The target is YaaA, a small S4 domain-containing protein from the Terrabacteria group of bacteria. The site in question covers a glycine- and serine-rich loop, the helices on either side of it, and a neighbouring strand. The binder is an antibody Fv.

Target sequence: MKITTPYITLQQLLKLEGIVSSGGIVKAFLLEEKVYVNQERETRRGRKLYPGDHVTYDEYDLWIEAEEQHES

Starting design: VH: QVQLVESGPGLVQPSQSLSITCTVSGFSLSRSEIHWVRQSPGKGLEWLGVITPSGFTHYNAAFISRLSITKDNSKSQVFFKMNSLQPNDTAVYYCDRQNERGDYFDYWGQGTLVTVSA VL: DVLMTQSPLSLPVSLGDQASISCRSSQTLLDDFGDNLLEWYLQKPGQSPKLLIYKASNRAYGVPDRFSGSGSGTDFTLKISRVEAEDLGVYYCFQTAHTPLTFGGGTKLEIK

Modelled complex:
């Protein structure tokens, strides 16, 4: 996943990937489902994800990458 | 064309279970979030629950003890089941698709009226 | 549960009037992205609700620009600059920031 900001939160990633759409449902999702950040279980929707971070859930296997900026 | 069609029993006796099938077309359930909403004269529009692309479900706490949502992606069907119906469960029941960006319900079914006899 | 309070409950208008509908939530609807997770739906008689506005102020595709949404946090407004006959029906606000997701009680827009 490519990002243009210094980081995104776990909630933002889940919404962008279409895993959980409603912000209110994300909290329940993270408590009940096994989402891993860098191979550790994560339950905080506000967890900051930086370039190089690895998120796994079910069939999703996502690496956070910085988007390349174009000058011309 | 995106379509959702609810199919339910119409009339239910008190204390019986309700089963509604939402049949979808024009999109893939494996990538879609489906919500259930009902509308009644007494309580207006009520959100009941959701099933996500991965099969995660979350229910309104008021219904959690008697509500079950499941799906079969290969049949393009979502199954809504609610136990122990009472007259105040009389409502029009909708299945709704969340748009792909997750911003809003972009498609609603036509709804199916369920009447629980008094 | 987040309470969504709409006012007025009934709004009689003449065609061509401006109309204004209020929705207030018991908790903030502002999310971590700075978006207000508040939607407006119109339900015409015999039909399912239809989206008008999402994220408080964005018109859905095909919605006329006479509809505008505004507000932030807990106080939101839907305005119709020139009411047409096709605008009559019941308007609902809806929040998706907190579970359970909750609707307002509705505002009926009707002819005087």
């Amino acid at each position: 996943m490519k990002i243009t900001t210094p980081y995104i939160t776990l909630q933002q990633l889940l919404k962008l990937e279409g895993i959980v759409s409603s912000g209110g449902i994300v909290k329940a999702f993270l408590l009940e489902e096994k989402v891993y950040v860098n191979q550790e279980r994560e339950t905080r929707r506000g967890r900051k994800l930086y370039p190089g971070d690895h998120v796994t859930y079910d069939e999703y296997d996502l690496w956070i990458e910085a988007e390349e900026q174009h000058e011309s | 064309q995106v379509q959702l069609v609810e199919s339910g029993p119409g009339l239910v006796q008190p204390s019986q279970s309700l089963s509604i099938t939402c049949t979808v077309s024009g999109f893939s359930l494996s990538r879609s979030e489906i919500h259930w909403v009902r509308q009644s004269p007494g309580k207006g529009l009520e959100w009941l629950g959701v099933i996500t692309p991965s099969g995660f479900t979350h229910y309104n706490a008021a219904f959690i003890s008697r509500l079950s949502i499941t799906k079969d992606n290969s049949k393009s069907q979502v199954f809504f089941k609610m136990n122990s119906l009472q007259p105040n469960d009389t409502a029009v029941y909708y299945c709704d698709r969340q748009n792909e960006r997750g911003d809003y319900f972009d498609y609603w079914g036509q709804g199916t009226l369920v009447t629980v006899s008094a | 549960d987040v309470l969504m309070t709409q006012s007025p409950l009934s709004l009689p208008v003449s065609l061509g009037d401006q109309a204004s509908i209020s929705c207030r939530s018991s908790q903030t609807l502002l999310d971590d992205f700075g978006d207000n997770l508040l939607e407006w739906y119109l339900q015409k008689p015999g039909q399912s609700p239809k989206l008008l506005i999402y994220k408080a102020s964005n018109r859905a595709y095909g919605v006329p620009d006479r509809f505008s949404g505004s507000g932030s946090g807990t106080d939101f407004t839907l305005k119709i600059s020139r009411v047409e006959a096709e605008d009559l029906g019941v308007y609902y606000c809806f929040q998706t920031a907190h579970t359970p997701l909750t609707f307002g009680g509705g505002t009926k827009l009707e002819i005087k």

Every structure and outcome here is computed, and none has been tested by experiment. Numbering runs sequentially along each chain. Binder residues carry VH or VL, and residues without a chain label belong to the target.

At the start, VH Glu33 hydrogen-bonds to Ser21 in the target's loop, while the backbone of VL CDR3 bonds to Ser22 and Gly24. VH CDR2 lies against the helix carrying Ile25, Ala28 and Phe29, and reaches Tyr57 on the strand. Each step is compared with the baseline, the best design so far.

We begin with two substitutions, VH Phe56Met and VL Asp32Arg. The phenylalanine, in CDR2, rests on Ala28, Phe29, Glu32 and Glu33, while the CDR1 aspartate only grazes Gln11. The pair comes out far behind in the prediction, with no reliable placement on the target. A flexible methionine may be a poor stand-in for a flat ring, but the arginine could also be responsible.

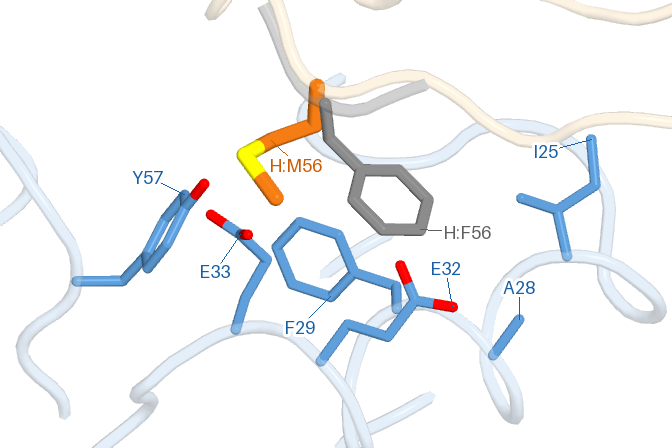
VH Phe56Met, laid onto the earlier pose near Ala28, Phe29, Glu32 and Glu33, with the old side chain gray, the new one orange and target residues blue. Here and below, any dashes link polar atoms that lie close in one sampled model; the text goes by what most predictions agree on, which may be fewer bonds.

Next is VH Glu100His, at a CDR3 position with no stable hold on the target. This design outperforms the start in silico and becomes the baseline. The histidine makes no consistent contact either, and VL CDR3 loses some contacts with Gly24 and Ile25, so the contacts do not explain the gain.

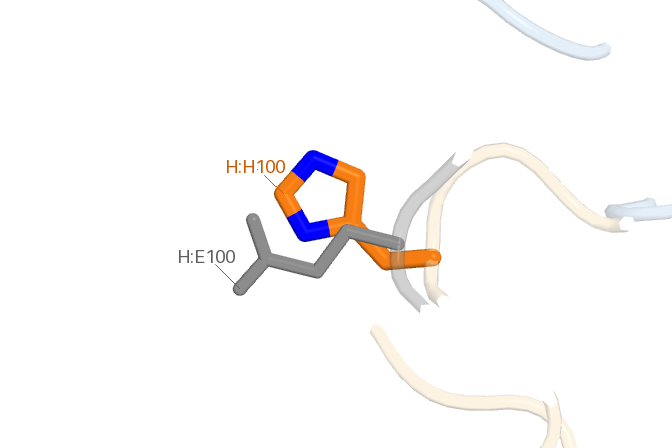
VH Glu100His, with the old binder laid onto the new pose and no target residue close enough to draw.

Now we combine VH Phe56Trp with VH Gln98Tyr. The phenylalanine still lies on the helix, and the CDR3 glutamine just brushes Ser21. The combination comes out ahead in the prediction, and both substitutions are carried forward. Tryptophan keeps the old contacts, extends to Ile25 and hydrogen-bonds to Glu32. Tyrosine settles against Ser21, and VH His100 now meets Gly18. The larger rings plausibly cover more surface, though we cannot divide the credit between them.

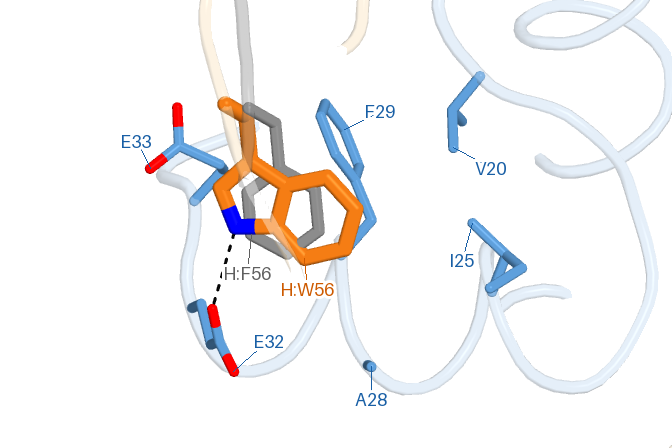
VH Phe56Trp among Val20, Ile25, Ala28, Phe29, Glu32 and Glu33.

VH His100Asp replaces a ring that, in this comparison, lies against Gly18 and Val20. In silico, it underperforms by a wide margin. A backbone hydrogen bond to Lys15 replaces that packing, and VH Ser54 loses Tyr57. Since histidine also beat glutamate, this uncharged stretch of loop probably suits it better than it suits an acid.

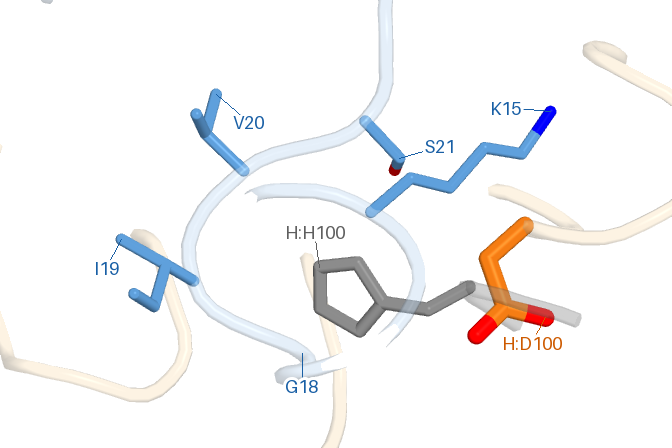
VH His100Asp beside Lys15, Gly18, Val20 and Ser21.

On the light chain, VL His98Glu changes a CDR3 residue that is only lightly in touch with Gly24. The prediction puts it ahead, making it the new baseline. Glutamate forms a salt bridge with Lys27, and VH His35 gains contact with Ile25. The likely advantage is that this acid has a positive partner within reach.

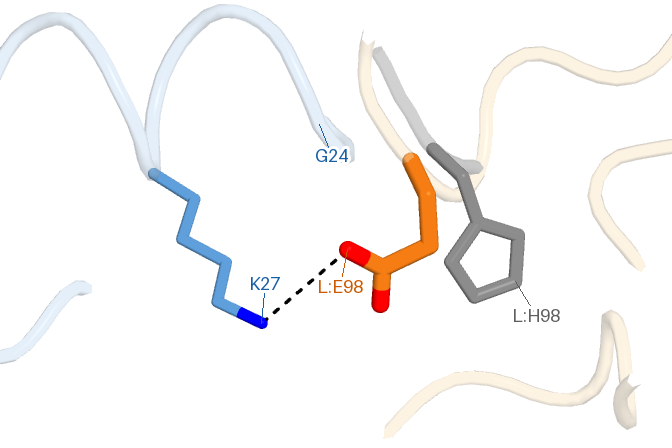
VL His98Glu with Gly24 and Lys27.

VH Pro53Val alters a CDR2 residue that skims Gly18 and Ile19. The result is about level in the prediction, so proline stays. Valine skims the same residues and Tyr60, while VH His100 picks up Val20. Neither side chain seems to bear much of the interface.

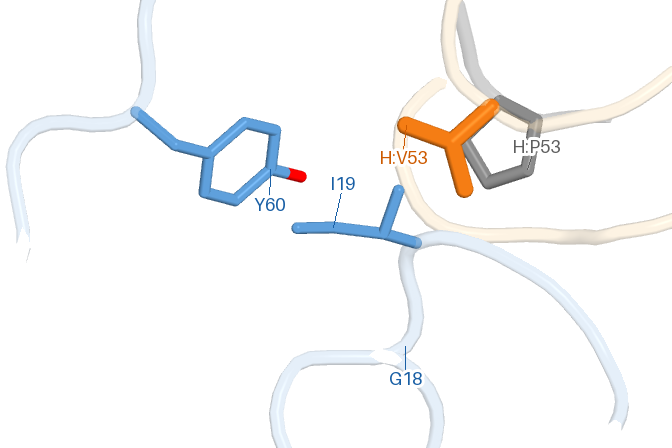
VH Pro53Val near Gly18, Ile19 and Tyr60.

Then comes VL Thr99Trp, in CDR3, where threonine sits against Gly24 and Ile25 in the current baseline. The variant falls far behind in the prediction, and no dependable pose emerges. The binder approaches the start of the helix closely here, probably leaving too little room for a tryptophan.

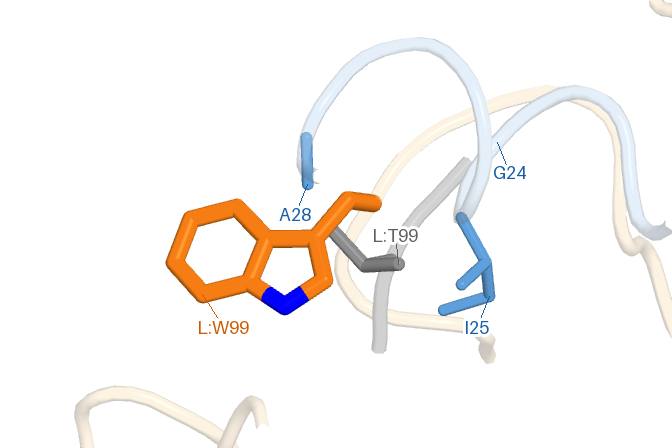
VL Thr99Trp by Gly24, Ile25 and Ala28.

With VL Phe33Gln we change a CDR1 ring that leans on Thr9, Gln11 and Gly46. In silico there is little to choose between them, and the baseline stands. Glutamine hydrogen-bonds to Thr9, VL Asp32 bonds to Gln11, and VH His100 touches Val20. On this polar patch, hydrogen bonds may make up for the lost packing.

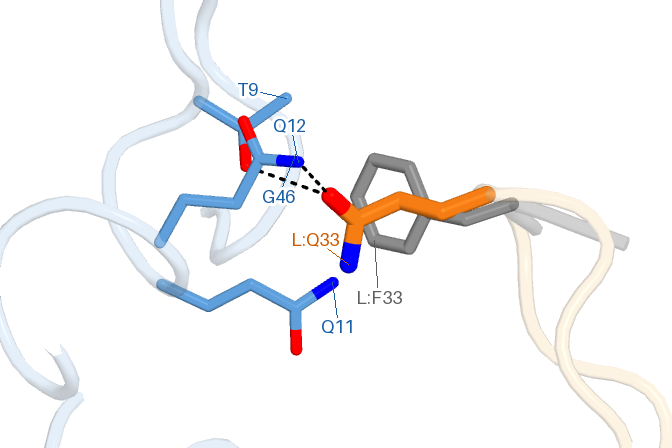
VL Phe33Gln among Thr9, Gln11, Gln12 and Gly46.

The next step pairs VH Ser54Arg with VH Asp103Phe. The serine touches Tyr57 and hydrogen-bonds to it. The aspartate, in CDR3, makes a salt bridge with Lys15 and bonds to both the side chain and backbone of Ser22. Together the substitutions underperform badly in silico. Arginine trades Tyr57 for salt bridges with Asp58 and Glu59, while phenylalanine merely rests on Lys15. The new charge pairs may not repay the lost polar network, but neither substitution is tested alone.

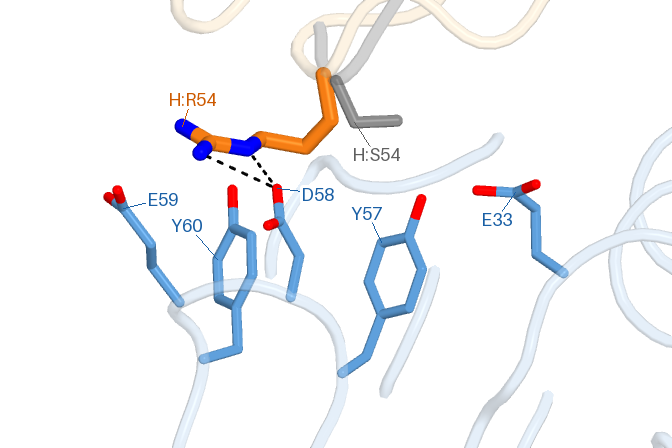
VH Ser54Arg near Tyr57, Asp58, Glu59 and Tyr60.

VL Leu37Arg takes a CDR1 leucine in faint contact with Gly23. It comes out behind in the prediction, although arginine gains a hydrogen bond to Ser22 and VH His100 reaches Val20. The contacts give no clear cause. One possibility is the cost of fitting a long, charged side chain against the loop.

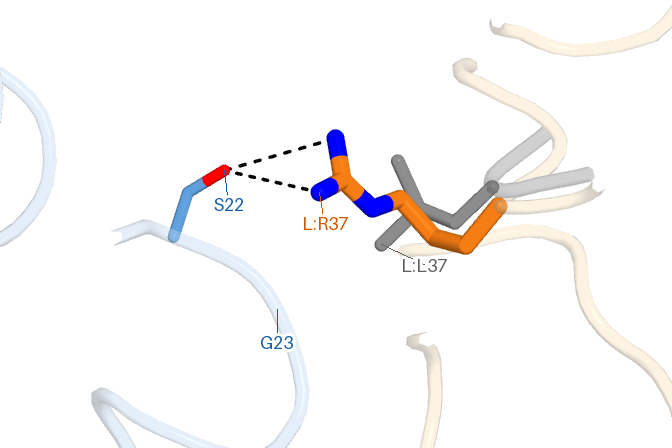
VL Leu37Arg beside Ser22 and Gly23.

In VH Glu33Tyr, the original CDR1 glutamate lies against Ser21 and hydrogen-bonds to both its side chain and its backbone. The prediction places the variant far behind. Tyrosine touches Val20 and Ser21 but bonds to the backbone of Val20 instead. Despite some new contacts elsewhere, VH His35 loses Ile25 and VH Ser54 loses Tyr57. The ring seems unable to copy the carboxylate's double grip, and its bulk may shift the binder.

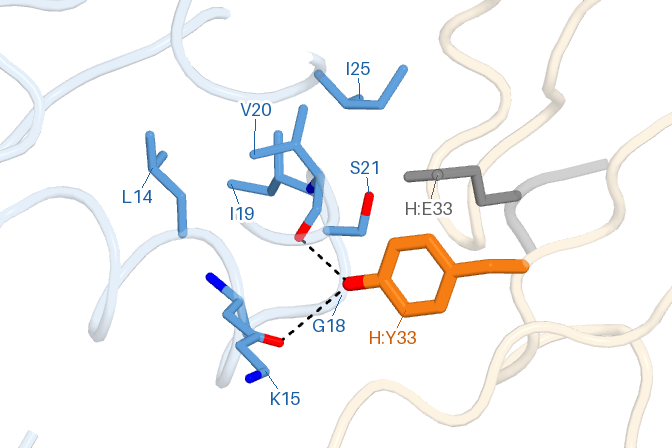
VH Glu33Tyr with Gly18, Val20, Ser21 and Ile25.

We return to VH Pro53Val, now with VL Ala60Phe. The proline grazes Gly18 and Ile19, and the CDR2 alanine has no regular target contact. The pair roughly ties with the baseline in silico and is not kept. Valine behaves as before, and phenylalanine also stays clear of the target, which probably explains the lack of effect.

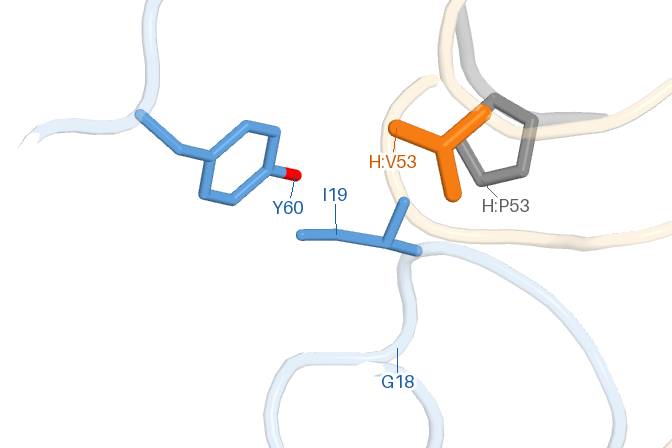
VH Pro53Val, from the paired variant, near Gly18, Ile19 and Tyr60.

VH Arg101Glu reverses the charge of a CDR3 residue that scarcely meets Lys15. The prediction is essentially unchanged, so arginine remains. The new residue hydrogen-bonds to Lys15 through its backbone and makes no salt bridge. Apparently, being near an opposite charge is not enough.

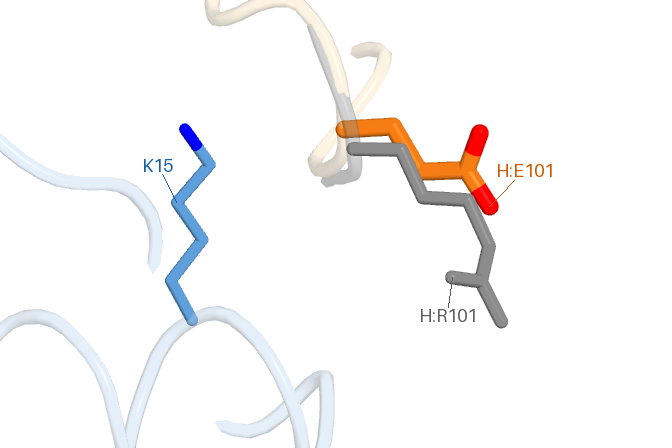
VH Arg101Glu next to Lys15.

VL Phe33His revisits the ring on Thr9, Gln11 and Gly46. It performs about as well in silico, leaving the baseline in place. Histidine hydrogen-bonds to Thr9 and Gln11 and touches Gln12. As with glutamine, polar contacts appear to be a fair exchange for phenylalanine's packing.

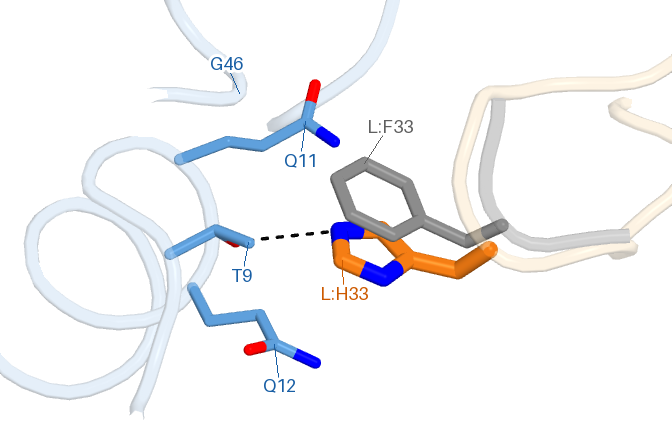
VL Phe33His with Thr9, Gln11, Gln12 and Gly46.

Consider VH Trp56Tyr together with VH His100Arg. Tryptophan spans the helix from Ile25 to Glu33, and histidine touches Gly18. This design ends up far behind in the prediction. Tyrosine bonds to Glu32 and the backbone of Phe29 but gives up Ile25 and Ala28. Arginine touches Gly18 and Ser21, with a backbone bond to Lys15, and VH Ser54 loses Tyr57. Either substitution could be unsettling the fit.

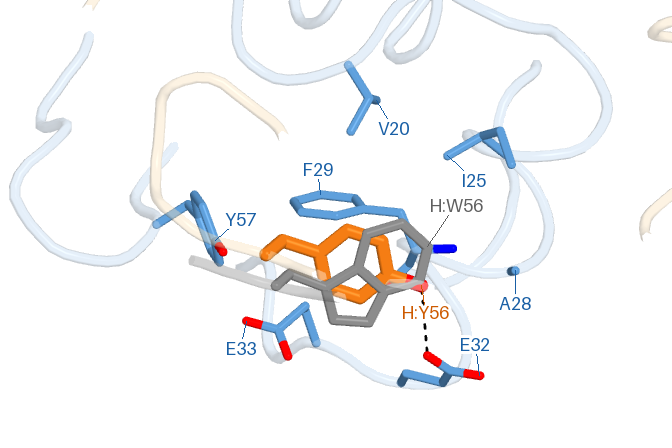
VH Trp56Tyr near Ile25, Ala28, Phe29, Glu32, Glu33 and Tyr57.

VH Trp56Leu changes only that tryptophan, with its broad helix contact and its bond to Glu32. It heavily underperforms in silico, yielding no trustworthy pose. Being hydrophobic does not seem sufficient here: leucine lacks both the wide, flat face and the hydrogen-bond donor.

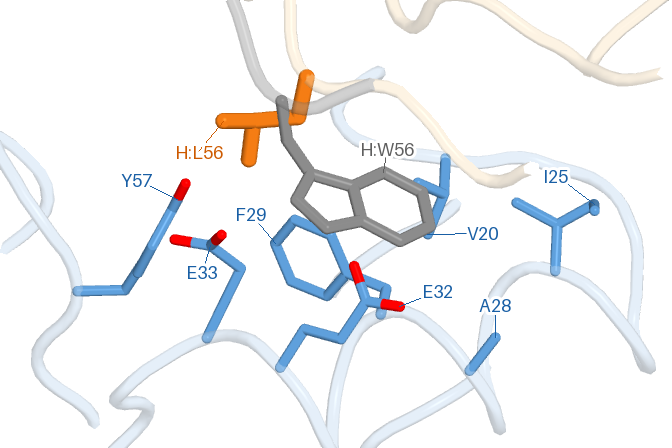
VH Trp56Leu by Ile25, Ala28, Phe29, Glu32 and Glu33.

Now take VH Trp56Phe with VH Tyr98Lys, replacing the rings on the helix and on Ser21. The pair trails far behind in the prediction. Phenylalanine keeps most of the helix contacts but loses Ile25 and the bond to Glu32. Lysine hardly reaches Ser21, and VH Asp103 loses its salt bridge with Lys15. Reduced packing and the added positive charge may both contribute.

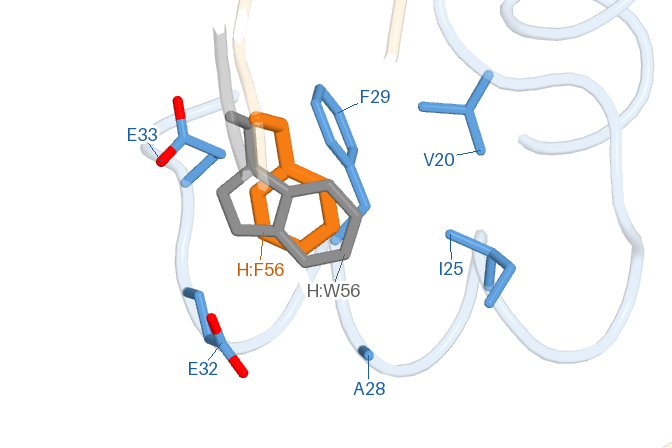
VH Trp56Phe among Ile25, Ala28, Phe29, Glu32 and Glu33.

The best design overall therefore carries VH Phe56Trp, VH Gln98Tyr, VH Glu100His and VL His98Glu. It comes out far ahead of the start in the prediction, with a confidently modelled interface.

Final design: VH: QVQLVESGPGLVQPSQSLSITCTVSGFSLSRSEIHWVRQSPGKGLEWLGVITPSGWTHYNAAFISRLSITKDNSKSQVFFKMNSLQPNDTAVYYCDRYNHRGDYFDYWGQGTLVTVSA VL: DVLMTQSPLSLPVSLGDQASISCRSSQTLLDDFGDNLLEWYLQKPGQSPKLLIYKASNRAYGVPDRFSGSGSGTDFTLKISRVEAEDLGVYYCFQTAETPLTFGGGTKLEIK

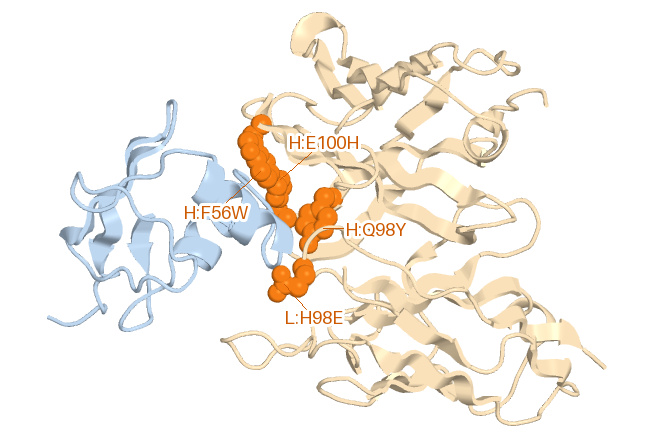
The whole final complex, with the target pale blue, the binder pale orange and the side chains that differ from the start as orange spheres.

So what does this target want? On the helix from Ile25 to Glu33, the predictions favor a broad aromatic at VH 56, with tryptophan also bonding to Glu32. At the loop they favor VH Glu33 gripping Ser21 and histidine at VH 100 by Gly18. They favor glutamate at VL 98 to pair with Lys27, and a compact residue such as threonine at VL 99, where CDR3 lies close against Gly24 and Ile25.

On evidence from paired substitutions only, they also support tyrosine at VH 98 against Ser21, aspartate at VH 103 holding Lys15 and Ser22, and serine at VH 54 bonding to Tyr57. VH 53, VH 101 and VL 33 tolerate the alternatives tried.

The predictions argue against leucine at VH 56, an acid at VH 100, tyrosine at VH 33, tryptophan at VL 99 and arginine at VL 37. Above all, they disfavor gaining a new hydrogen bond or salt bridge at the expense of the contacts that already hold the loop and helix.